The starting design was an antibody Fv modelled against a DinB family protein from an unclassified Clostridium.

Target: MNDKSDLNLIQSIKSTLDFQFKICMQILEMHLDKLEDEEYLWKPTSKGLHIVNKNNKWSVDWPETEEYTIGPPNIAWITWHIRFWWSMVLNNSFGAGTLTREDVKGLGSSKDTIENIKYLSDKWIEKINSLSDDDLISSKLTKWPFEDRPFHELVAWLNLELMKNASEIGYCRFLYGVKDKINYI

Starting design: VH: QVQLQESGPGLVKPSETLSLTCTVSGGSISSSRYAWGWIRQPPGKGLEWIGSILVGISTSYNPSLKSRVTISVDTSKNQFSLKMNSMTAADTAVYYCARSGRLLLRFFGDLDNLYFAYWGQGTLVTVSS VL: QSALTQPPSVSGAPGQRVAISCTGSSASIGPDNSVHWYQQLPRTAPKLLIYGNSKRPSGVPDRFSGSQSGTSASLVITGLQPEDEADYFCQSFDRIVRDRVFGTGTKVTVL

Binder residues carry H: (heavy) or L: (light), target residues have no prefix, and numbering runs sequentially along each chain. Every structure and binding outcome here came from computation, and none was measured.

CDR-H3 lay against the target's Pro63–Glu66 loop: H:Leu105 and H:Arg106 hydrogen-bonded through their backbones to Glu66, while H:Phe107 rested against Leu49, Pro63 and helical Trp77. CDR-H2 met a second loop at Phe146, Glu147 and Arg149. Salt bridges joined H:Arg33 to Glu66, L:Asp32 to Arg101, L:Lys55 to Glu64 and L:Arg98 to Glu147.

The first trial made H:Leu105→Arg/H:Gly109→Ser, and predicted affinity worsened sharply. In CDR-H3, the leucine's backbone had bonded to Glu66 and the glycine had grazed Trp144. The variant could not be placed reliably, leaving the cause open. Glycine permits backbone turns that serine resists, so the loop's shape may have suffered.

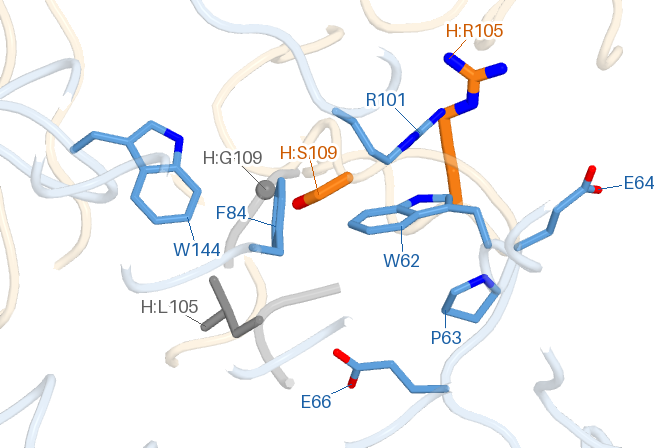
H:Leu105→Arg/H:Gly109→Ser overlaid on the earlier pose near Glu66 and Trp144, with old side chains gray, new ones orange and target residues blue. Here and below, any dashes link polar atoms that lie close in one sampled model; only those that persist from model to model count as bonds in the text.

For H:Leu104→Asp/H:Phe108→Leu, the prediction was a large loss of affinity. H:Leu104 had lain against Thr65 and Glu66, and H:Phe108 had brushed Trp144. No dependable pose emerged. Aspartate beside Glu66 would invite repulsion, although the smaller side chain at H:108 could also have contributed.

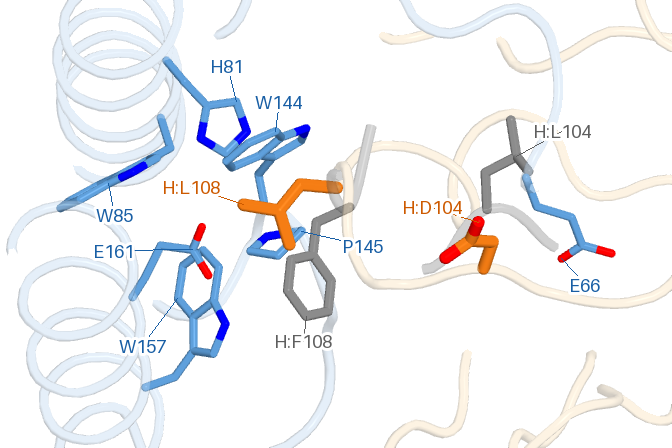
H:Leu104→Asp/H:Phe108→Leu with Glu66, Trp85, Trp144 and Trp157.

The computed effect of H:Leu104→Ser/L:Asp99→Ala, judged against the incumbent (the best design so far), was about neutral. Serine gave up Thr65 but stayed against Glu66 and hydrogen-bonded to it, perhaps an even trade. Neither residue at L:99, in CDR-L3, touched the target consistently. The starting design stayed.

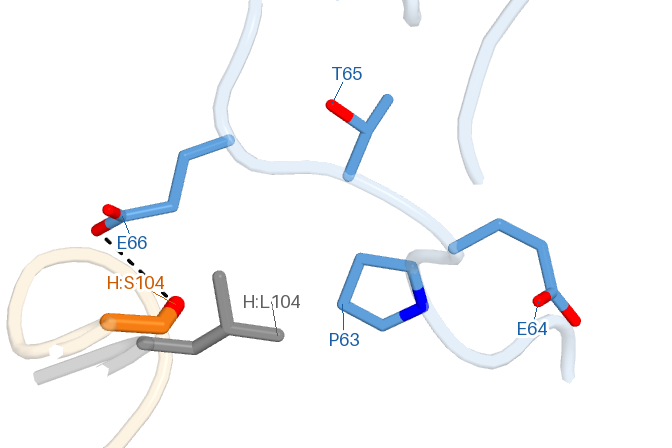
H:Leu104→Ser beside Thr65 and Glu66.

Next to the incumbent, the H:Asp112→Gly/L:Arg98→Glu variant was predicted to bind worse. H:Asp112 had only skimmed Trp144, whereas L:Arg98 had bonded to the Lys143 backbone and paired with Glu147. The new pose was uncertain, but reversing that charge plausibly turned attraction into repulsion, and glycine may have loosened CDR-H3.

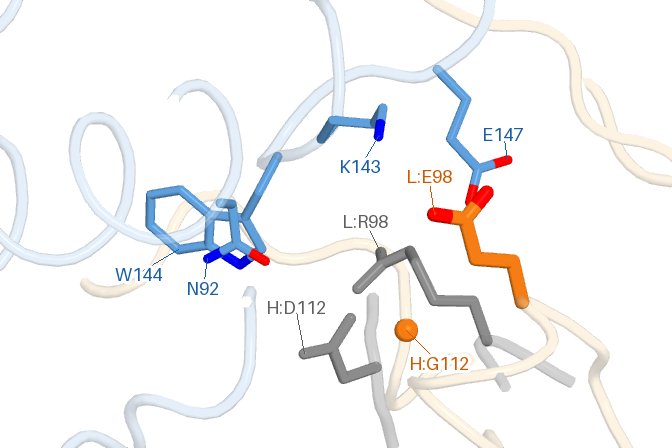
H:Asp112→Gly/L:Arg98→Glu near Lys143, Trp144 and Glu147.

The calculations indicated that H:Ser58→Tyr/H:Ser60→Phe/H:Leu105→Trp/L:Ile96→Arg strongly disfavored complex formation. The CDR-H2 serines had sat against Phe146 and Glu147, with H:Ser58 bonding to the Glu147 backbone. H:Leu105 had bonded to Glu66, and L:Ile96 had grazed Thr98. Every replacement was larger, suggesting crowding, but without a trustworthy pose none could be singled out.

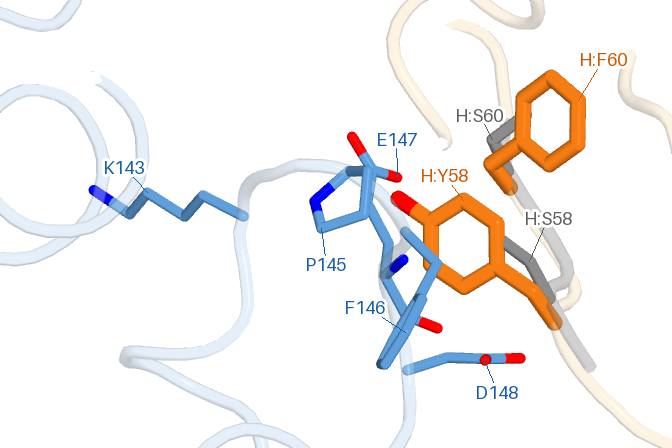
H:Ser58→Tyr/H:Ser60→Phe overlaid on the earlier pose beside Phe146, Glu147 and Asp148.

With H:Phe107→Trp/H:Asp112→Asn, the binder was a stronger predicted hit than the incumbent. Tryptophan kept Leu49, Pro63 and Trp77, reached Trp62 and Ile70, and made a backbone hydrogen bond to His81. Its broader ring probably filled this nonpolar patch better. H:Asn112 brushed Trp144 just as aspartate had, though removing the charge may also have mattered. Both substitutions were carried forward.

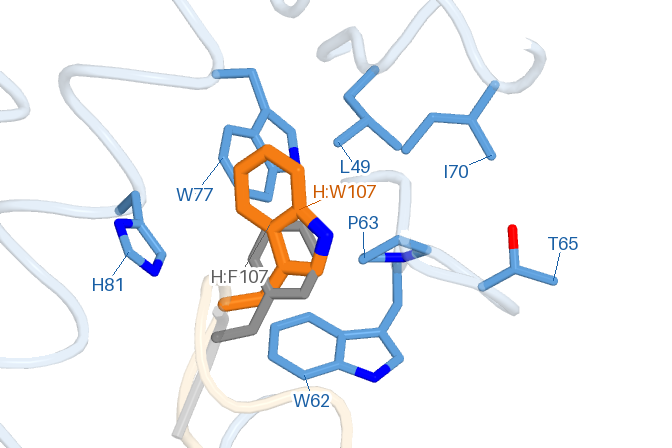
H:Phe107→Trp among Leu49, Trp62, Pro63, Ile70, Trp77 and His81.

The next trial made H:Gly56→Leu/H:Ser60→Asp/H:Phe108→Tyr/H:Gly109→Asn, and predicted affinity fell steeply. In the incumbent, H:Gly56 bonded through its backbone to Arg149, H:Ser60 grazed Glu147, H:Phe108 lay on Pro145 and Trp157, and H:Gly109 brushed Phe84 and Trp144. The variant had no reliable placement. Replacing the glycines could have strained both loops, and aspartate near Glu147 risked repulsion.

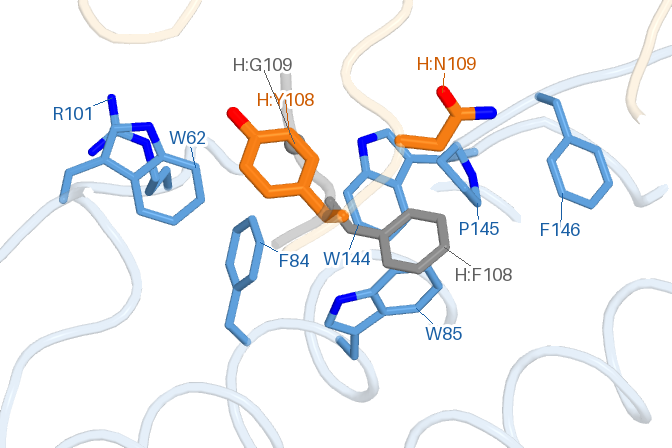
H:Phe108→Tyr/H:Gly109→Asn near Phe84, Trp85, Trp144 and Pro145.

For H:Arg106→Tyr/H:Phe108→Pro, the prediction was a gain of affinity. Tyrosine kept the main-chain bonds to Glu66 and Lys164 but traded arginine's other Glu66 contacts for packing on Lys164 and a hydrogen bond to Glu168, both helical residues. A neutral ring may suit the lysine's neighbourhood better than another positive charge. Proline left Pro145 and Trp157 for Trp62, Trp77, His81 and Phe84, and may have stiffened the loop.

Elsewhere, H:Trp107 gained a backbone bond to Glu66, while H:Leu111 and H:Asn112 bonded to the backbones of Pro145 and Lys143, respectively. H:Trp107 lost Trp62, and H:Ser58 lost its Glu147 bond. The pair entered the incumbent, with their separate shares unknown.

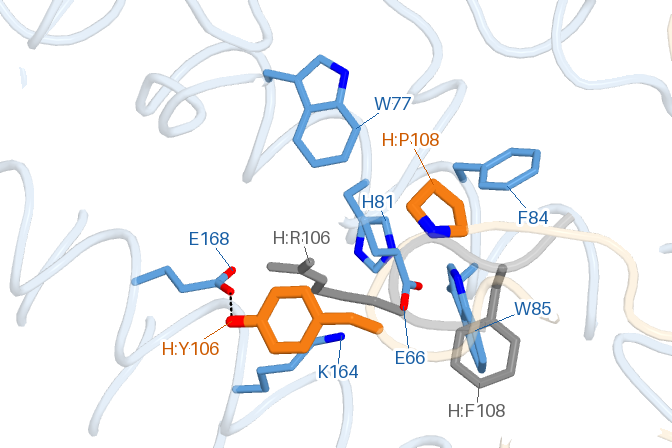
H:Arg106→Tyr/H:Phe108→Pro with Glu66, Trp77, His81, Phe84, Lys164 and Glu168.

The computed effect of H:Trp107→Ile/L:Lys55→Thr was a large reduction in binding. Isoleucine lacks the flat ring that had covered Leu49, Pro63 and Trp77, and threonine cannot replace the CDR-L2 salt bridge to Glu64. Either loss might have sufficed, and the pose was too uncertain to tell.

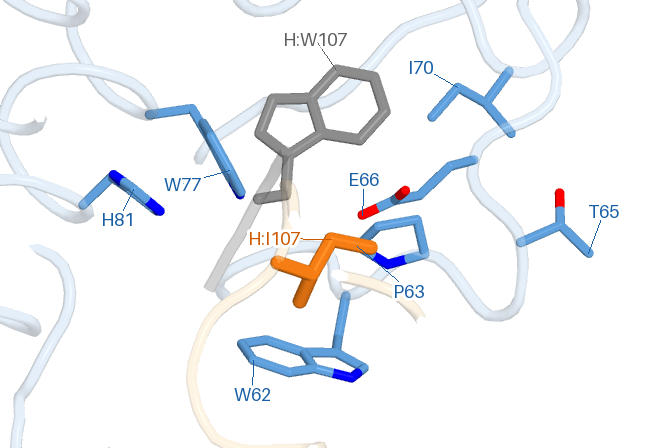
H:Trp107→Ile near Pro63, Glu66 and Trp77.

Next to the incumbent, the H:Leu104→Ser/H:Leu111→Ile variant was predicted to bind far worse. Serine again exchanged Thr65 for a hydrogen bond to Glu66. H:Leu111 had bonded backbone to backbone with Pro145 and rested on Phe146, but isoleucine only grazed them. H:Ile57 also lost Phe146, and H:Pro108 swapped Trp62 and Trp77 for Glu161. Since the serine had been tolerated earlier, isoleucine was the likelier cause, perhaps because branching next to the backbone disturbed the loop.

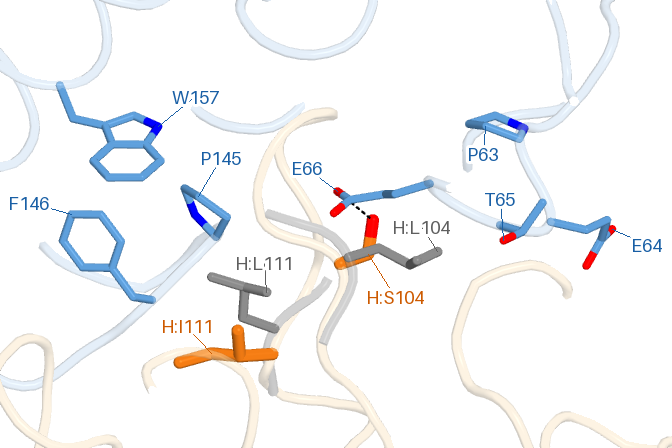
H:Leu104→Ser/H:Leu111→Ile with Thr65, Glu66, Pro145 and Phe146.

The calculations indicated that H:Ile57→Leu/H:Pro108→Glu strongly disfavored complex formation. In CDR-H2, leucine preserved the contacts with Phe146 and Arg149. Glutamate kept only Trp62 of proline's aromatic partners. H:Leu111 and H:Asn112 lost their bonds to Pro145 and Lys143, and H:Ser60 left Glu147. This suggested that a flexible, charged residue at H:108 both suited the aromatic surface poorly and unsettled the residues after it.

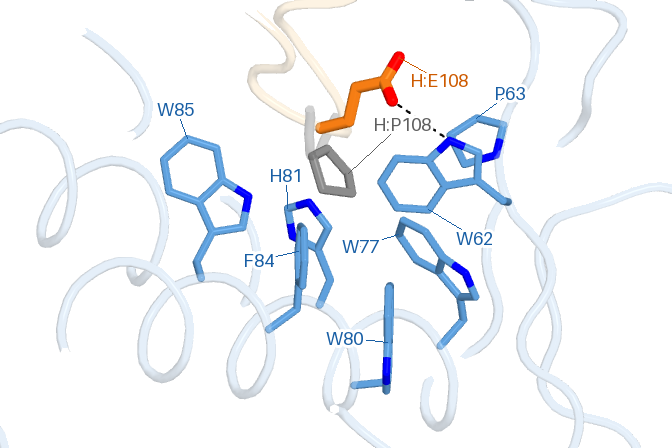
H:Pro108→Glu among Trp62, Trp77, His81 and Phe84.

With H:Tyr61→Trp/H:Leu104→Ile, the binder was a much weaker predicted hit. Tryptophan in CDR-H2 settled against Asp148, which tyrosine had merely brushed. Isoleucine lost Thr65 but made a backbone bond to Glu66, and H:Pro108 gained Pro145. However, H:Tyr106 lost its backbone bonds to Glu66 and Lys164, and H:Ile57 left Phe146. The new contacts apparently did not repay the displaced ones.

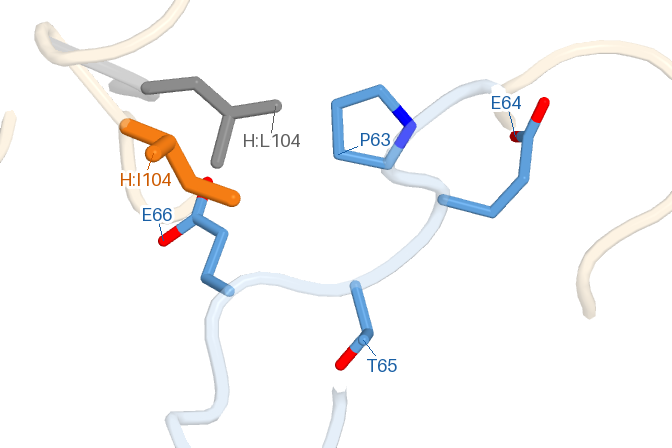
H:Leu104→Ile beside Thr65 and Glu66.

Another trial made H:Ser58→Lys/H:Trp107→Phe/L:Pro31→His/L:Arg100→Lys, and predicted affinity dropped sharply. H:Ser58 had lightly touched Phe146, Glu147 and Arg149, H:Trp107 had covered its nonpolar patch, L:Pro31 had rested on Glu102, and L:Arg100 had paired with Glu147. No credible pose resulted. Phenylalanine had been accommodated in the starting design, so it may not have acted alone; lysine near Arg149 was another possible liability.

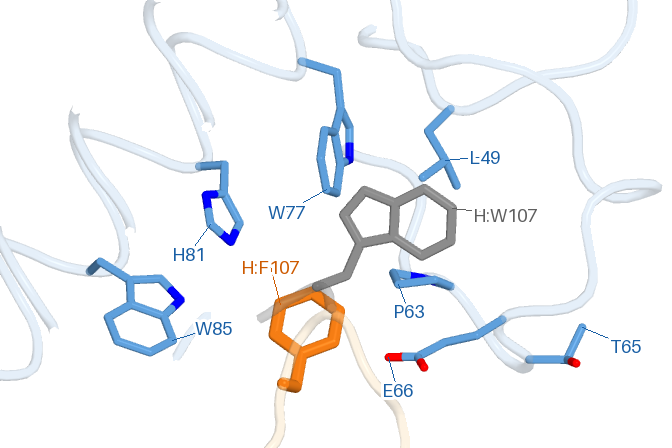
H:Trp107→Phe overlaid on the earlier pose near Leu49, Pro63 and Trp77.

For H:Leu104→Ser/H:Asp110→Asn/L:Ser28→Asn/L:Phe93→Tyr, the prediction was a gain of affinity. L:Phe93 in CDR-L3 had made no lasting contact, but tyrosine lay against Glu147 and hydrogen-bonded to it, as its added hydroxyl allows. H:Asn110 stayed on Trp144 without aspartate's charge, H:Ser104 now only brushed Glu66, and L:28 remained without a steady partner.

H:Ser58 gained Arg149 and H:Ser60 bonded to Asp148. H:Pro108 left Trp62, Trp77 and His81 for a backbone bond to Trp85, so those earlier contacts were seemingly dispensable. The tyrosine offered the most direct explanation, but it was not tested alone. All four substitutions were carried forward.

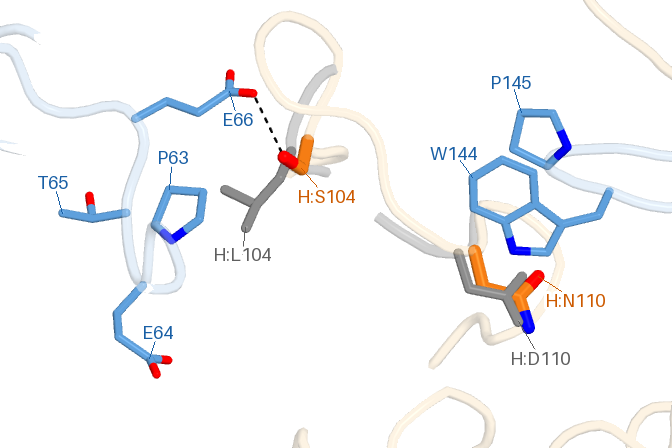
H:Leu104→Ser/H:Asp110→Asn with Glu66, Trp144 and Pro145.

The computed effect of L:Pro31→Tyr/L:Tyr93→Glu was a large reduction in binding. In CDR-L1, proline had rested on Thr100 and Glu102; tyrosine met Thr98 instead, while L:Asp32 picked up Thr100. L:Glu93 lost Glu147, plausibly through repulsion between like charges. The recently gained contacts of H:Ser58, H:Ser60 and H:Pro108 also vanished, and the incumbent stood.

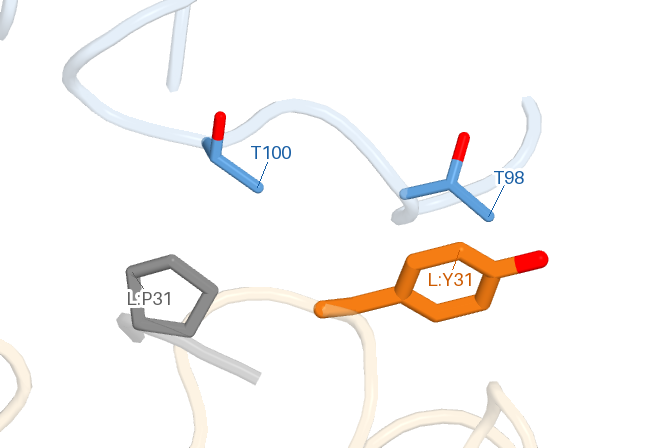
L:Pro31→Tyr near Thr98 and Thr100, with the old binder overlaid on the new pose.

The best design overall combined H:Leu104→Ser/H:Arg106→Tyr/H:Phe107→Trp/H:Phe108→Pro/H:Asp110→Asn/H:Asp112→Asn/L:Ser28→Asn/L:Phe93→Tyr. It was predicted to bind far better than the start, with a confidently modelled interface.

Final design: VH: QVQLQESGPGLVKPSETLSLTCTVSGGSISSSRYAWGWIRQPPGKGLEWIGSILVGISTSYNPSLKSRVTISVDTSKNQFSLKMNSMTAADTAVYYCARSGRLSLYWPGNLNNLYFAYWGQGTLVTVSS VL: QSALTQPPSVSGAPGQRVAISCTGSSANIGPDNSVHWYQQLPRTAPKLLIYGNSKRPSGVPDRFSGSQSGTSASLVITGLQPEDEADYFCQSYDRIVRDRVFGTGTKVTVL

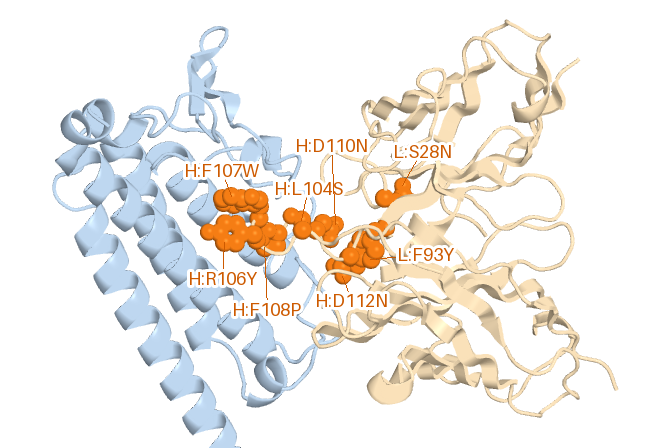
The whole final complex, with the target pale blue, the binder pale orange and side chains that differ from the start as orange spheres.

The predictions favored a CDR-H3 that spanned both target loops and reached the helices. Its core was tyrosine at H:106 for Lys164 and Glu168, tryptophan at H:107 for Leu49, Pro63 and Trp77, and proline at H:108 against Trp85. Backbone bonds ran from H:105–107 to Glu66 and from H:Leu111 and H:Asn112 to Pro145. Neutral asparagines fitted at H:110 and H:112, and H:104 tolerated leucine or serine.

Around that core, the favored design met acidic residues with hydrogen-bond donors and positive charges: L:Tyr93, L:Arg100 and H:Ser60 at Glu147, H:Arg33 at Glu66, L:Lys55 at Glu64 and framework H:Lys66 at Asp148. H:Ile57 supplied nonpolar cover for Phe146 and Trp157, and L:Pro31 sat against Thr100 and Glu102.

Because substitutions came in groups, the cautions are inferences. The predictions argued against acidic side chains facing Glu66 or Glu147, glutamate at H:108, isoleucine at H:104, H:107 or H:111, bulky residues at H:58 and H:60, and replacing H:Gly56, H:Leu105, H:Gly109 or L:Pro31.